Designing a minibinder against ToxA from Xenorhabdus szentirmaii

The site on ToxA posed a problem of mixed chemistry. Its strands offered aliphatic and aromatic side chains to bury, but also backbone groups that needed hydrogen-bond partners, with acidic and basic residues close by. A binder had to cover the greasy surface while keeping those polar groups satisfied.

Target sequence, possibly a single domain of the protein: MIAVAKKKSEQAGDNIEFHVRNVSEMESFGKFDIIVAVFLLPYSQSTEELEHMFQVAANHLNPSGKLVVYTVSPDYQLTLGNVENYGVRFLREEPWLNGFRCHAEFLSTPPTLFTCYRWSRENYETAIKKAGFNHYRWEKPIVADSEIERYPAVFWDSYLNNCAHIGLVCQF

Starting binder, 69 residues folded into three helices and two strands: MSKLERVKKRLEQVEERIGDYEEFREARILIRELTKDPEFLRIIAEAAADKNGFLIPIGKNAAIKLRLF

Predicted complex (target, then binder):
């Protein structure tokens, strides 16, 4: 699969490179200005794995680079409503290593079941600091003013109060 | 073209290159939803500033390298 995508990109000359390697094992993968980890970190099934993934990111950033994370919000509460985000529905959860192990499905036809982890803010911030990031900022979703005006305020209350995703920007 | 629109366009190109292969369906769905999320695009555009070299991990065994411009 990735080899086919790589061939399509090379034929188009669009400066998109696909690499099939274990990212944690790549010593010569290079350095980047921006690393974008989107719903990748919730697949870490232990705090050690979470910490390792932050270290891998730190090892592949230029000194002025930034890690941008989009992840399952530590503040999300399944009991306050099931908000479908990015084609995912959360079904149940149990406590796991100061966070939660989540059981979810992709809203495909047929649905695909999977497991992911909603790590606590403490879990993330420990991993951030251990990797040597000196600055980080959580970025809550913001709905544009034009979108707010299109719908009643009650429509947005659940979304804004219990959003299942959050951004995180880390830098040295 | 704004930085936000440029980020959106580059992600759409990534989605197209991934295609319909089943083992990448989750990644393709994710990238498609990202192009519709103006807050995500704003965060990336602001974080990128004048930088250009991007890495997007896809699971633990693959990554995408791209230039924004």
């Amino acid at each position: 699969m990735i080899a086919v995508a790589k061939k399509k990109s090379e034929q188009a000359g669009d400066n998109i490179e696909f690499h099939v390697r274990n990212v944690s094992e790549m010593e010569s993968f290079g350095k980047f200005d921006i690393i974008v980890a989107v719903f990748l970190l919730p697949y870490s099934q232990s705090t050690e794995e979470l910490e390792h993934m932050f270290q891998v990111a730190a090892n592949h950033l230029n000194p002025s680079g930034k890690l941008v994370v989009y992840t399952v919000s530590p503040d999300y509460q399944l009991t306050l409503g099931n908000v479908e985000n990015y084609g995912v529905r959360f079904l149940r959860e149990e406590p796991w290593l100061n966070g939660f192990r989540c059981h979810a499905e992709f809203l495909s036809t047929p649905p695909t079941l999977f497991t992911c982890y909603r790590w606590s803010r403490e879990n993330y911030e420990t991993a951030i600091k251990k990797a040597g990031f000196n600055h980080y900022r959580w970025e809550k979703p913001i709905v544009a003013d034009s979108e707010i005006e299109r719908y009643p305020a009650v429509f947005w209350d659940s979304y804004l109060n219990n959003c299942a995703h959050i951004g995180l920007v880390c830098q040295f | 073209m704004s930085k936000l629109e440029r980020v959106k366009k580059r992600l759409e190109q990534v989605e197209e290159r991934i295609g319909d292969y089943e083992e990448f369906r989750e990644a393709r769905i994710l990238i498609r939803e990202l192009t519709k999320d103006p807050e995500f695009l704003r965060i990336i555009a602001e974080a990128a500033a004048d930088k250009n070299g991007f890495l997007i991990p896809i699971g633990k065994n693959a990554a995408i390298k791209l230039r924004l411009f």

Every structure and every effect on binding described here was computed, and none was measured. Each variant was built from the running best, initially the starting binder, and compared with it.

Variant 1. E39->A and I44->M changed the binder's third helix, where E39 lay against target I142, near the like charge of target E139, and I44 rested on target V36. The interface was predicted to bind worse. No reliable pose emerged, so the new contacts were unknown. Any relief of charge repulsion may have been outweighed by lost packing, but neither mutation was tested alone.

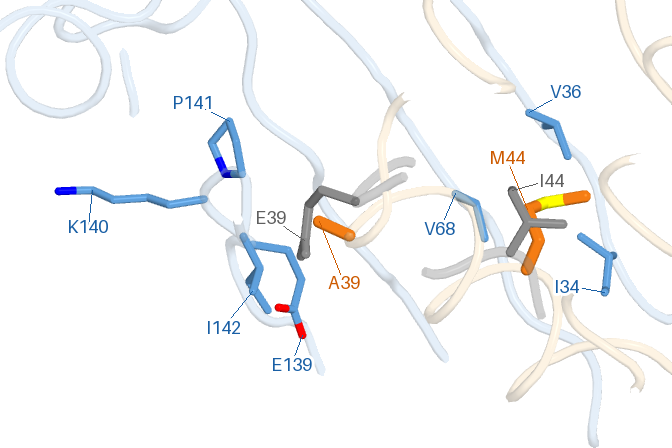
E39->A and I44->M near target V36, E139 and I142, with old side chains in gray, new ones in orange and target residues in blue. In every panel, a dashed line is a polar contact in that particular model; some don't hold up in repeat predictions, and the text doesn't count them.

Variant 2. F54->A removed an aromatic ring from the binder's first strand, where it had lain against target I34 and V36. The predicted affinity improved greatly, and this variant became the running best. The alanine only grazed target F32 and I34, but the pose shifted. Binder V14 moved from target I16 to F18, binder F24 reached target V20 and R21, and binder R10 lost its hydrogen bond to the backbone of target D14. Despite its hydrophobic contacts, the ring may have been too bulky for the binder to seat well.

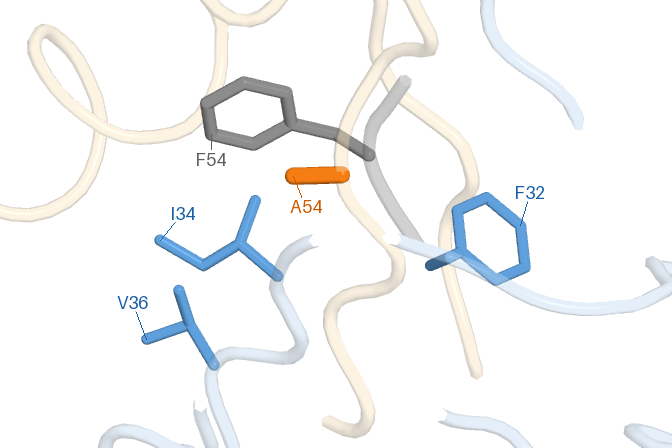
F54->A beside target F32, I34 and V36.

Variant 3. Q13->E put a charge on the binder's first helix, replacing a glutamine that just brushed target F18. The variant probably bound much worse, according to the model. The glutamate sat close to target D14, and binder V14 slipped from target F18 back to I16. Since the two side chains are nearly the same size, repulsion between carboxylates was the likeliest cause.

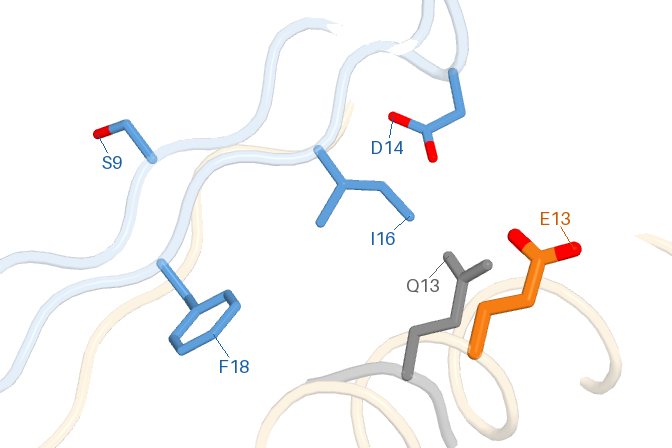
Q13->E with target D14, I16 and F18.

Variant 4. E33->K reversed a charge in the binder's second helix, where the glutamate lay against target Y86 and G87. The prediction was that it severely impaired binding, and the model could not place the binder with confidence. The glutamate had made no salt bridge with the target, so its contacts did not explain why the swap cost so much.

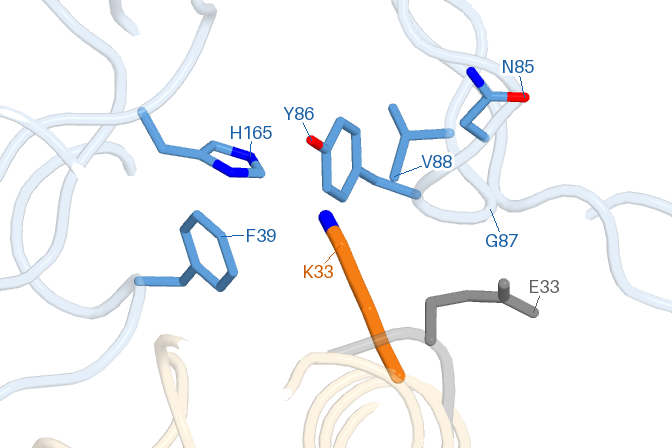
E33->K near target F39, Y86 and G87.

Variant 5. R6->T and K36->V replaced long basic side chains with short, beta-branched ones. Binder R6, in the first helix, grazed target D14, while K36, in the second, grazed target Y151 and F155. The computed effect, judged against the running best, was a large reduction in binding, with no dependable pose. Threonine and valine both favor helices less than the residues they replaced, so either could have unsettled the binder.

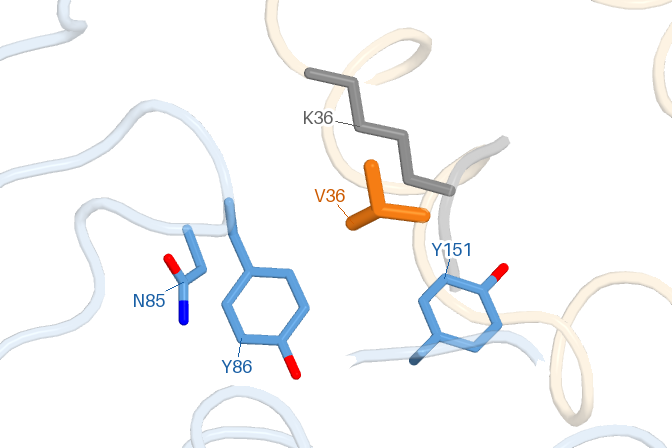
K36->V, overlaid on the earlier pose, near target N85, Y86 and Y151.

Variant 6. R17->P and I29->V altered the binder's first and second helices. R17 stood near the like charge of target K7, and I29 rested on target F106. The pair was likely a major setback for predicted binding, and the binder's position became uncertain. Proline lacks the amide hydrogen that a helix needs, and valine offers less surface than isoleucine, but this variant could not separate the two effects.

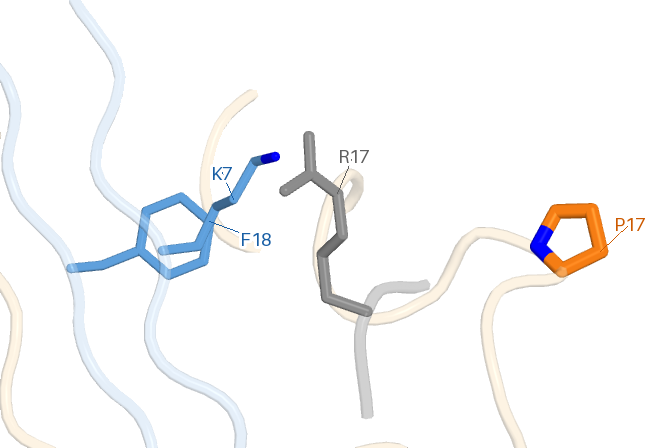
R17->P, overlaid on the earlier pose, near target K7 and F18.

Variant 7. K65->R changed the binder's second strand, where the lysine paired with the backbone of target H19 and lay across H19, F29 and F32. The modelled interface bound worse. The arginine paired with target E17 instead and kept F32, but lost H19 and F29. Binder N61 also lost its backbone hydrogen bond to target V23. The charge was unchanged, so the broad guanidinium group may have fitted this aromatic patch less well than the slimmer lysine.

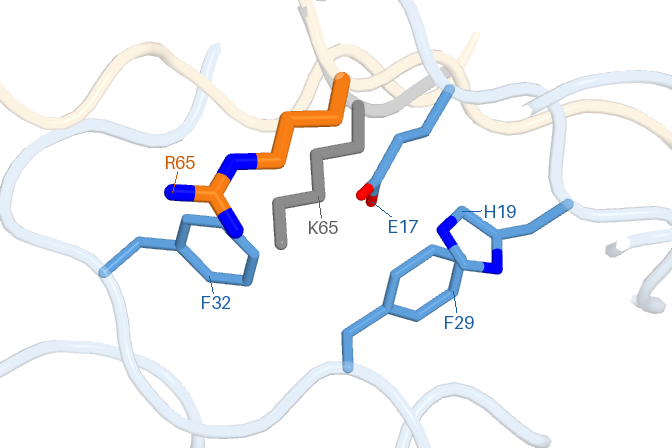
K65->R among target E17, H19, F29 and F32.

Variant 8. R10->F placed an aromatic ring on the binder's first helix, where the arginine had leaned on target I16. The expected affinity declined sharply, and no trustworthy pose was found. A ring might seem a good partner for isoleucine, but the neighborhood included acidic target D14. Arginine probably suited it better by offering both a nonpolar stem and a positive tip.

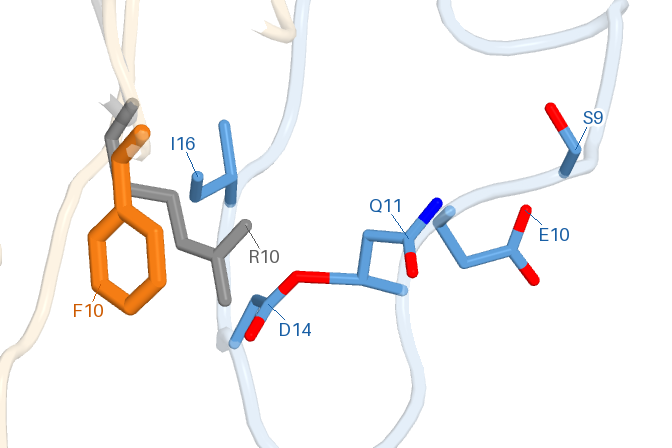
R10->F near target E10, D14 and I16.

Variant 9. R10->F was combined with G59->T. Binder R10 contacted target I16, and G59, in the loop between the binder's strands, made a backbone hydrogen bond with target V38. The variant was predicted to bind far worse, again without a settled pose. R10->F had done as much by itself, so this said little about whether the loop needed its glycine.

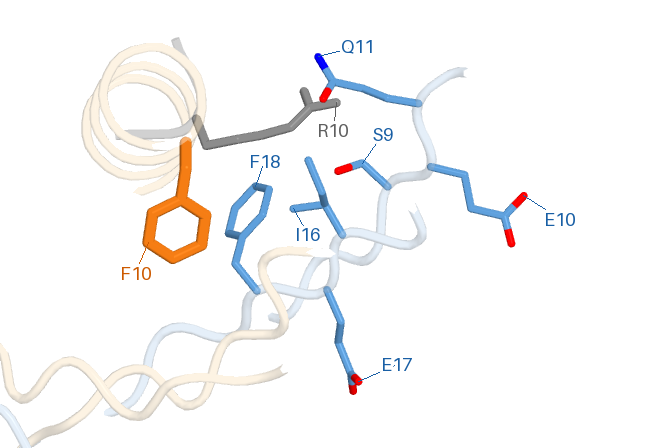
R10->F, overlaid on the earlier pose, near target I16, E17 and F18.

Variant 10. A54->F and K65->R changed both binder strands. A54 lightly touched target F32 and I34, and K65 lay across target H19, F29 and F32. In the model, the pair greatly impaired binding. F54 met target I34, R65 paired with target E17, and the pose shifted, undoing the contacts of binder V14 with target F18 and of binder F24 with target V20 and R21. The loss exceeded that from K65->R alone, supporting the inference that position 54 was better left small.

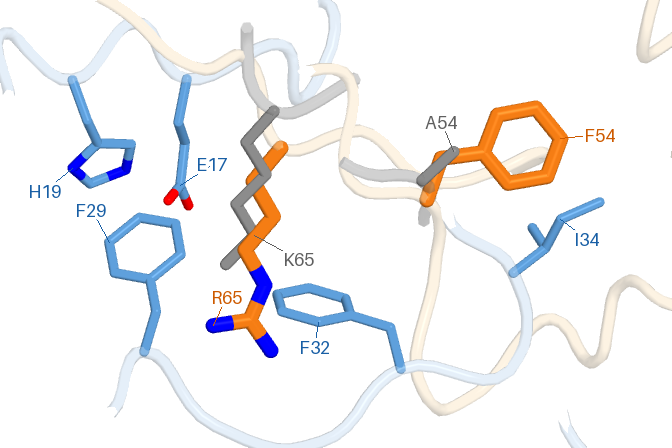
A54->F and K65->R with target E17, H19, F29, F32 and I34.

Variant 11. K36->E reversed the charge of the second-helix lysine that skimmed target Y151 and F155. The effect on predicted binding was a steep reduction, and the model gave no clear placement. Both variants lacking this lysine had now fared badly, though such faint contacts did not explain why. Its charge may have mattered to the binder's own fold.

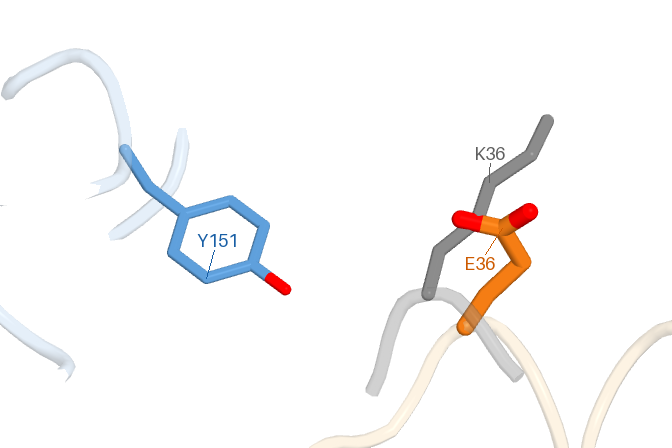
K36->E, overlaid on the earlier pose, near target Y151.

Variant 12. D50->K changed the loop before the binder's first strand, where the aspartate lay against target I34 and near the like charge of target D33. The mutation was computed to be a large setback. The lysine touched target D33 but made no salt bridge, and it gave up I34. The pose shifted, and binder F24 lost target R21 and N22, while binder R25 lost its hydrogen bond to target T112. Removing a local repulsion apparently did not pay for disturbing the wider fit.

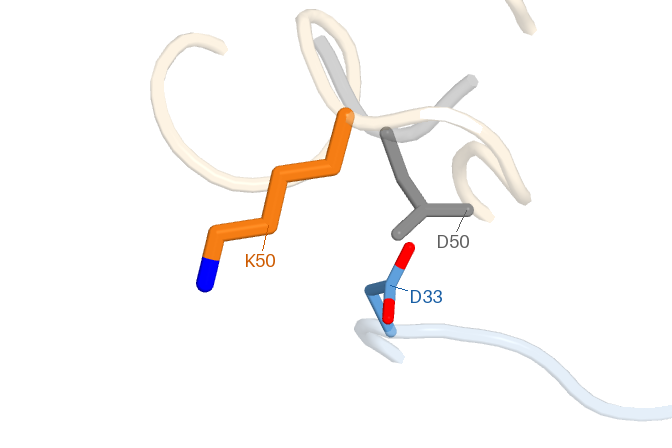
D50->K beside target D33, with the old binder overlaid on the new pose.

Variant 13. I29->V, now alone, trimmed a methyl group from the second-helix residue resting on target F106. The interface was expected to bind much worse. The valine still reached F106, but binder P57 and A63 lost target M26, and binder D37 lost target Y159. A small packing change seemed to have loosened distant parts of the interface. This mutation could also have accounted for the loss in variant 6, leaving the proline's share unknown.

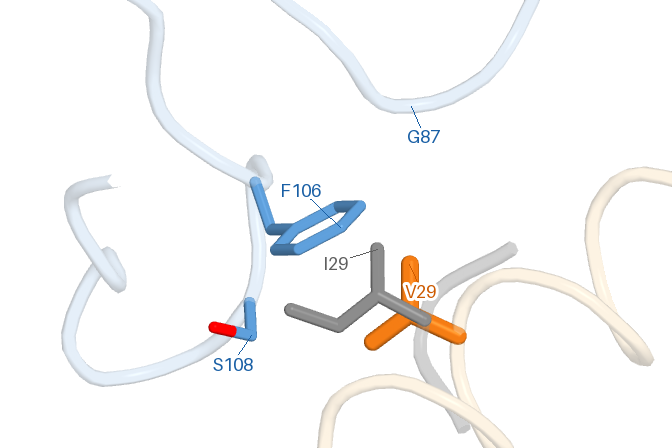
I29->V near target G87, F106 and S108.

Variant 14. K3->R exchanged basic residues near the start of the binder's first helix, where the lysine had no lasting contact with the target. The predicted affinity held steady, and the running best was kept. The arginine also stayed clear of the target, which probably explained the tolerance. Elsewhere, binder K65 traded its contact with target H19 for a salt bridge with target E17.

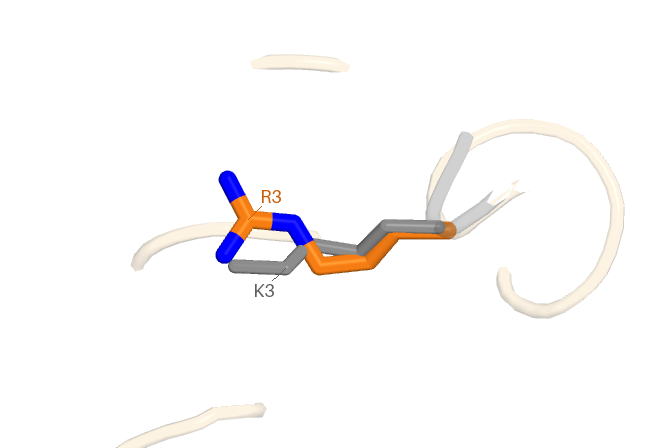
K3->R, with no target residue close enough to be shown.

Variant 15. G53->R and A63->V enlarged a residue in each binder strand. G53 only brushed target F32 and I34, while A63 paired with the backbone of target R21 and touched target M26. The model had this variant binding far better, and it became the running best. The R53 side chain lay against target F32 and hydrogen-bonded to the backbone of target K31, while its main chain bonded to target D33 and I34. V63 paired with target H19 and covered target M26 and F29. The pose shifted, restoring the hydrogen bond from binder R10 to target D14. Firmer strand pairing and fuller burial plausibly explained the gain, though neither mutation could be credited alone.

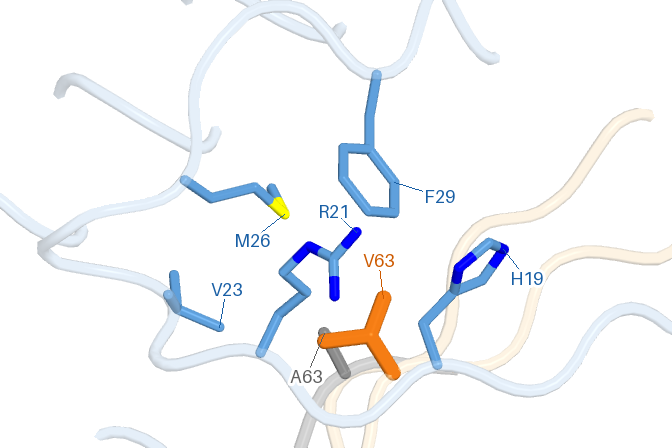
A63->V among target H19, R21, V23, M26 and F29.

Variant 16. D37->T and K51->Q changed two binder loops, where D37 skimmed target H165 and K51 skimmed target D33. They were predicted to make no real difference to binding and were not carried forward. T37 settled against target Y86, and Q51 still only grazed D33. Both positions seemed peripheral, although opposing effects could have cancelled.

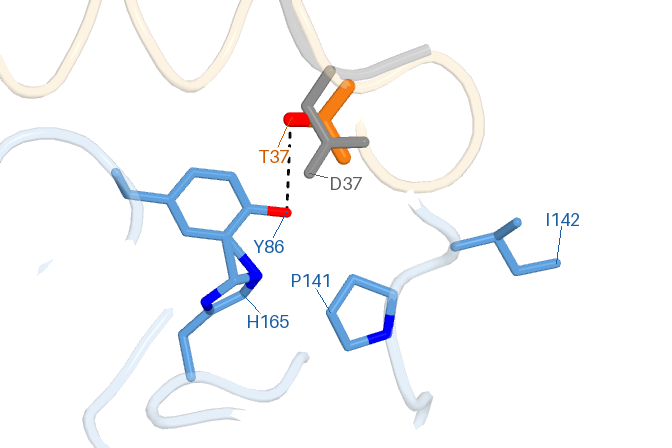
D37->T near target Y86, I142 and H165.

Variant 17. R67->K changed a residue in the binder's second strand that made glancing contact with target N15. The computed effect on binding was neutral, so the arginine stayed. The lysine made no persistent contact with the target, suggesting that the touch on N15 had contributed little.

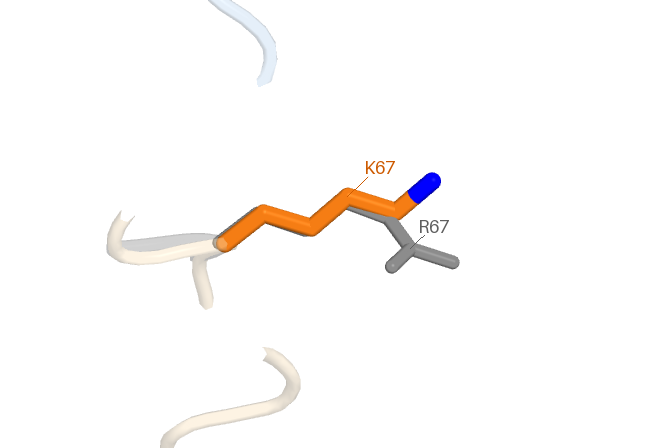
R67->K, with no target residue near enough to appear.

The best design overall was variant 15, carrying F54->A, G53->R and A63->V. It had a confidently modelled interface and was predicted to bind far better than the start.

Final sequence: MSKLERVKKRLEQVEERIGDYEEFREARILIRELTKDPEFLRIIAEAAADKNRALIPIGKNAVIKLRLF

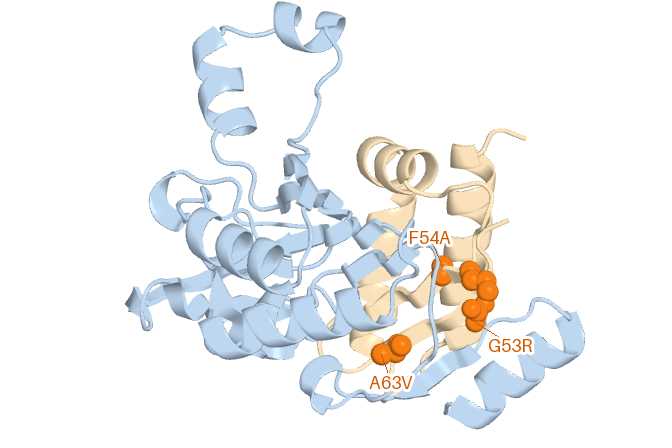
The whole final complex, with the target in pale blue, the binder in pale orange and the side chains that differ from the start as orange spheres.

For this target, the predictions favored a binder that paired its backbone with two target segments: binder R53, L55, P57 and G59 along target D33 to V38, and binder N61, V63 and K65 along target E17 to R21. On those strands they favored a small residue at 54, lysine over arginine at 65, and, taken together, arginine at 53 and valine at 63 to cover target F32, M26 and F29. On the helices they favored isoleucine at 29 against target F106, arginine at 10 by target D14 and I16, glutamate at 33 against target Y86, and lysine at 36. Hydrophobic binder residues such as F24, L30 and F40 completed the modelled interface but were never varied.

The predictions argued against a bulky ring at binder position 10 or 54, an acid at 13 near target D14, a shorter side chain at 29, and charge reversals at 33, 36 or 50, even where a reversal looked complementary. Only the fringe, at binder positions 3, 37, 51 and 67, took substitutions with no predicted cost.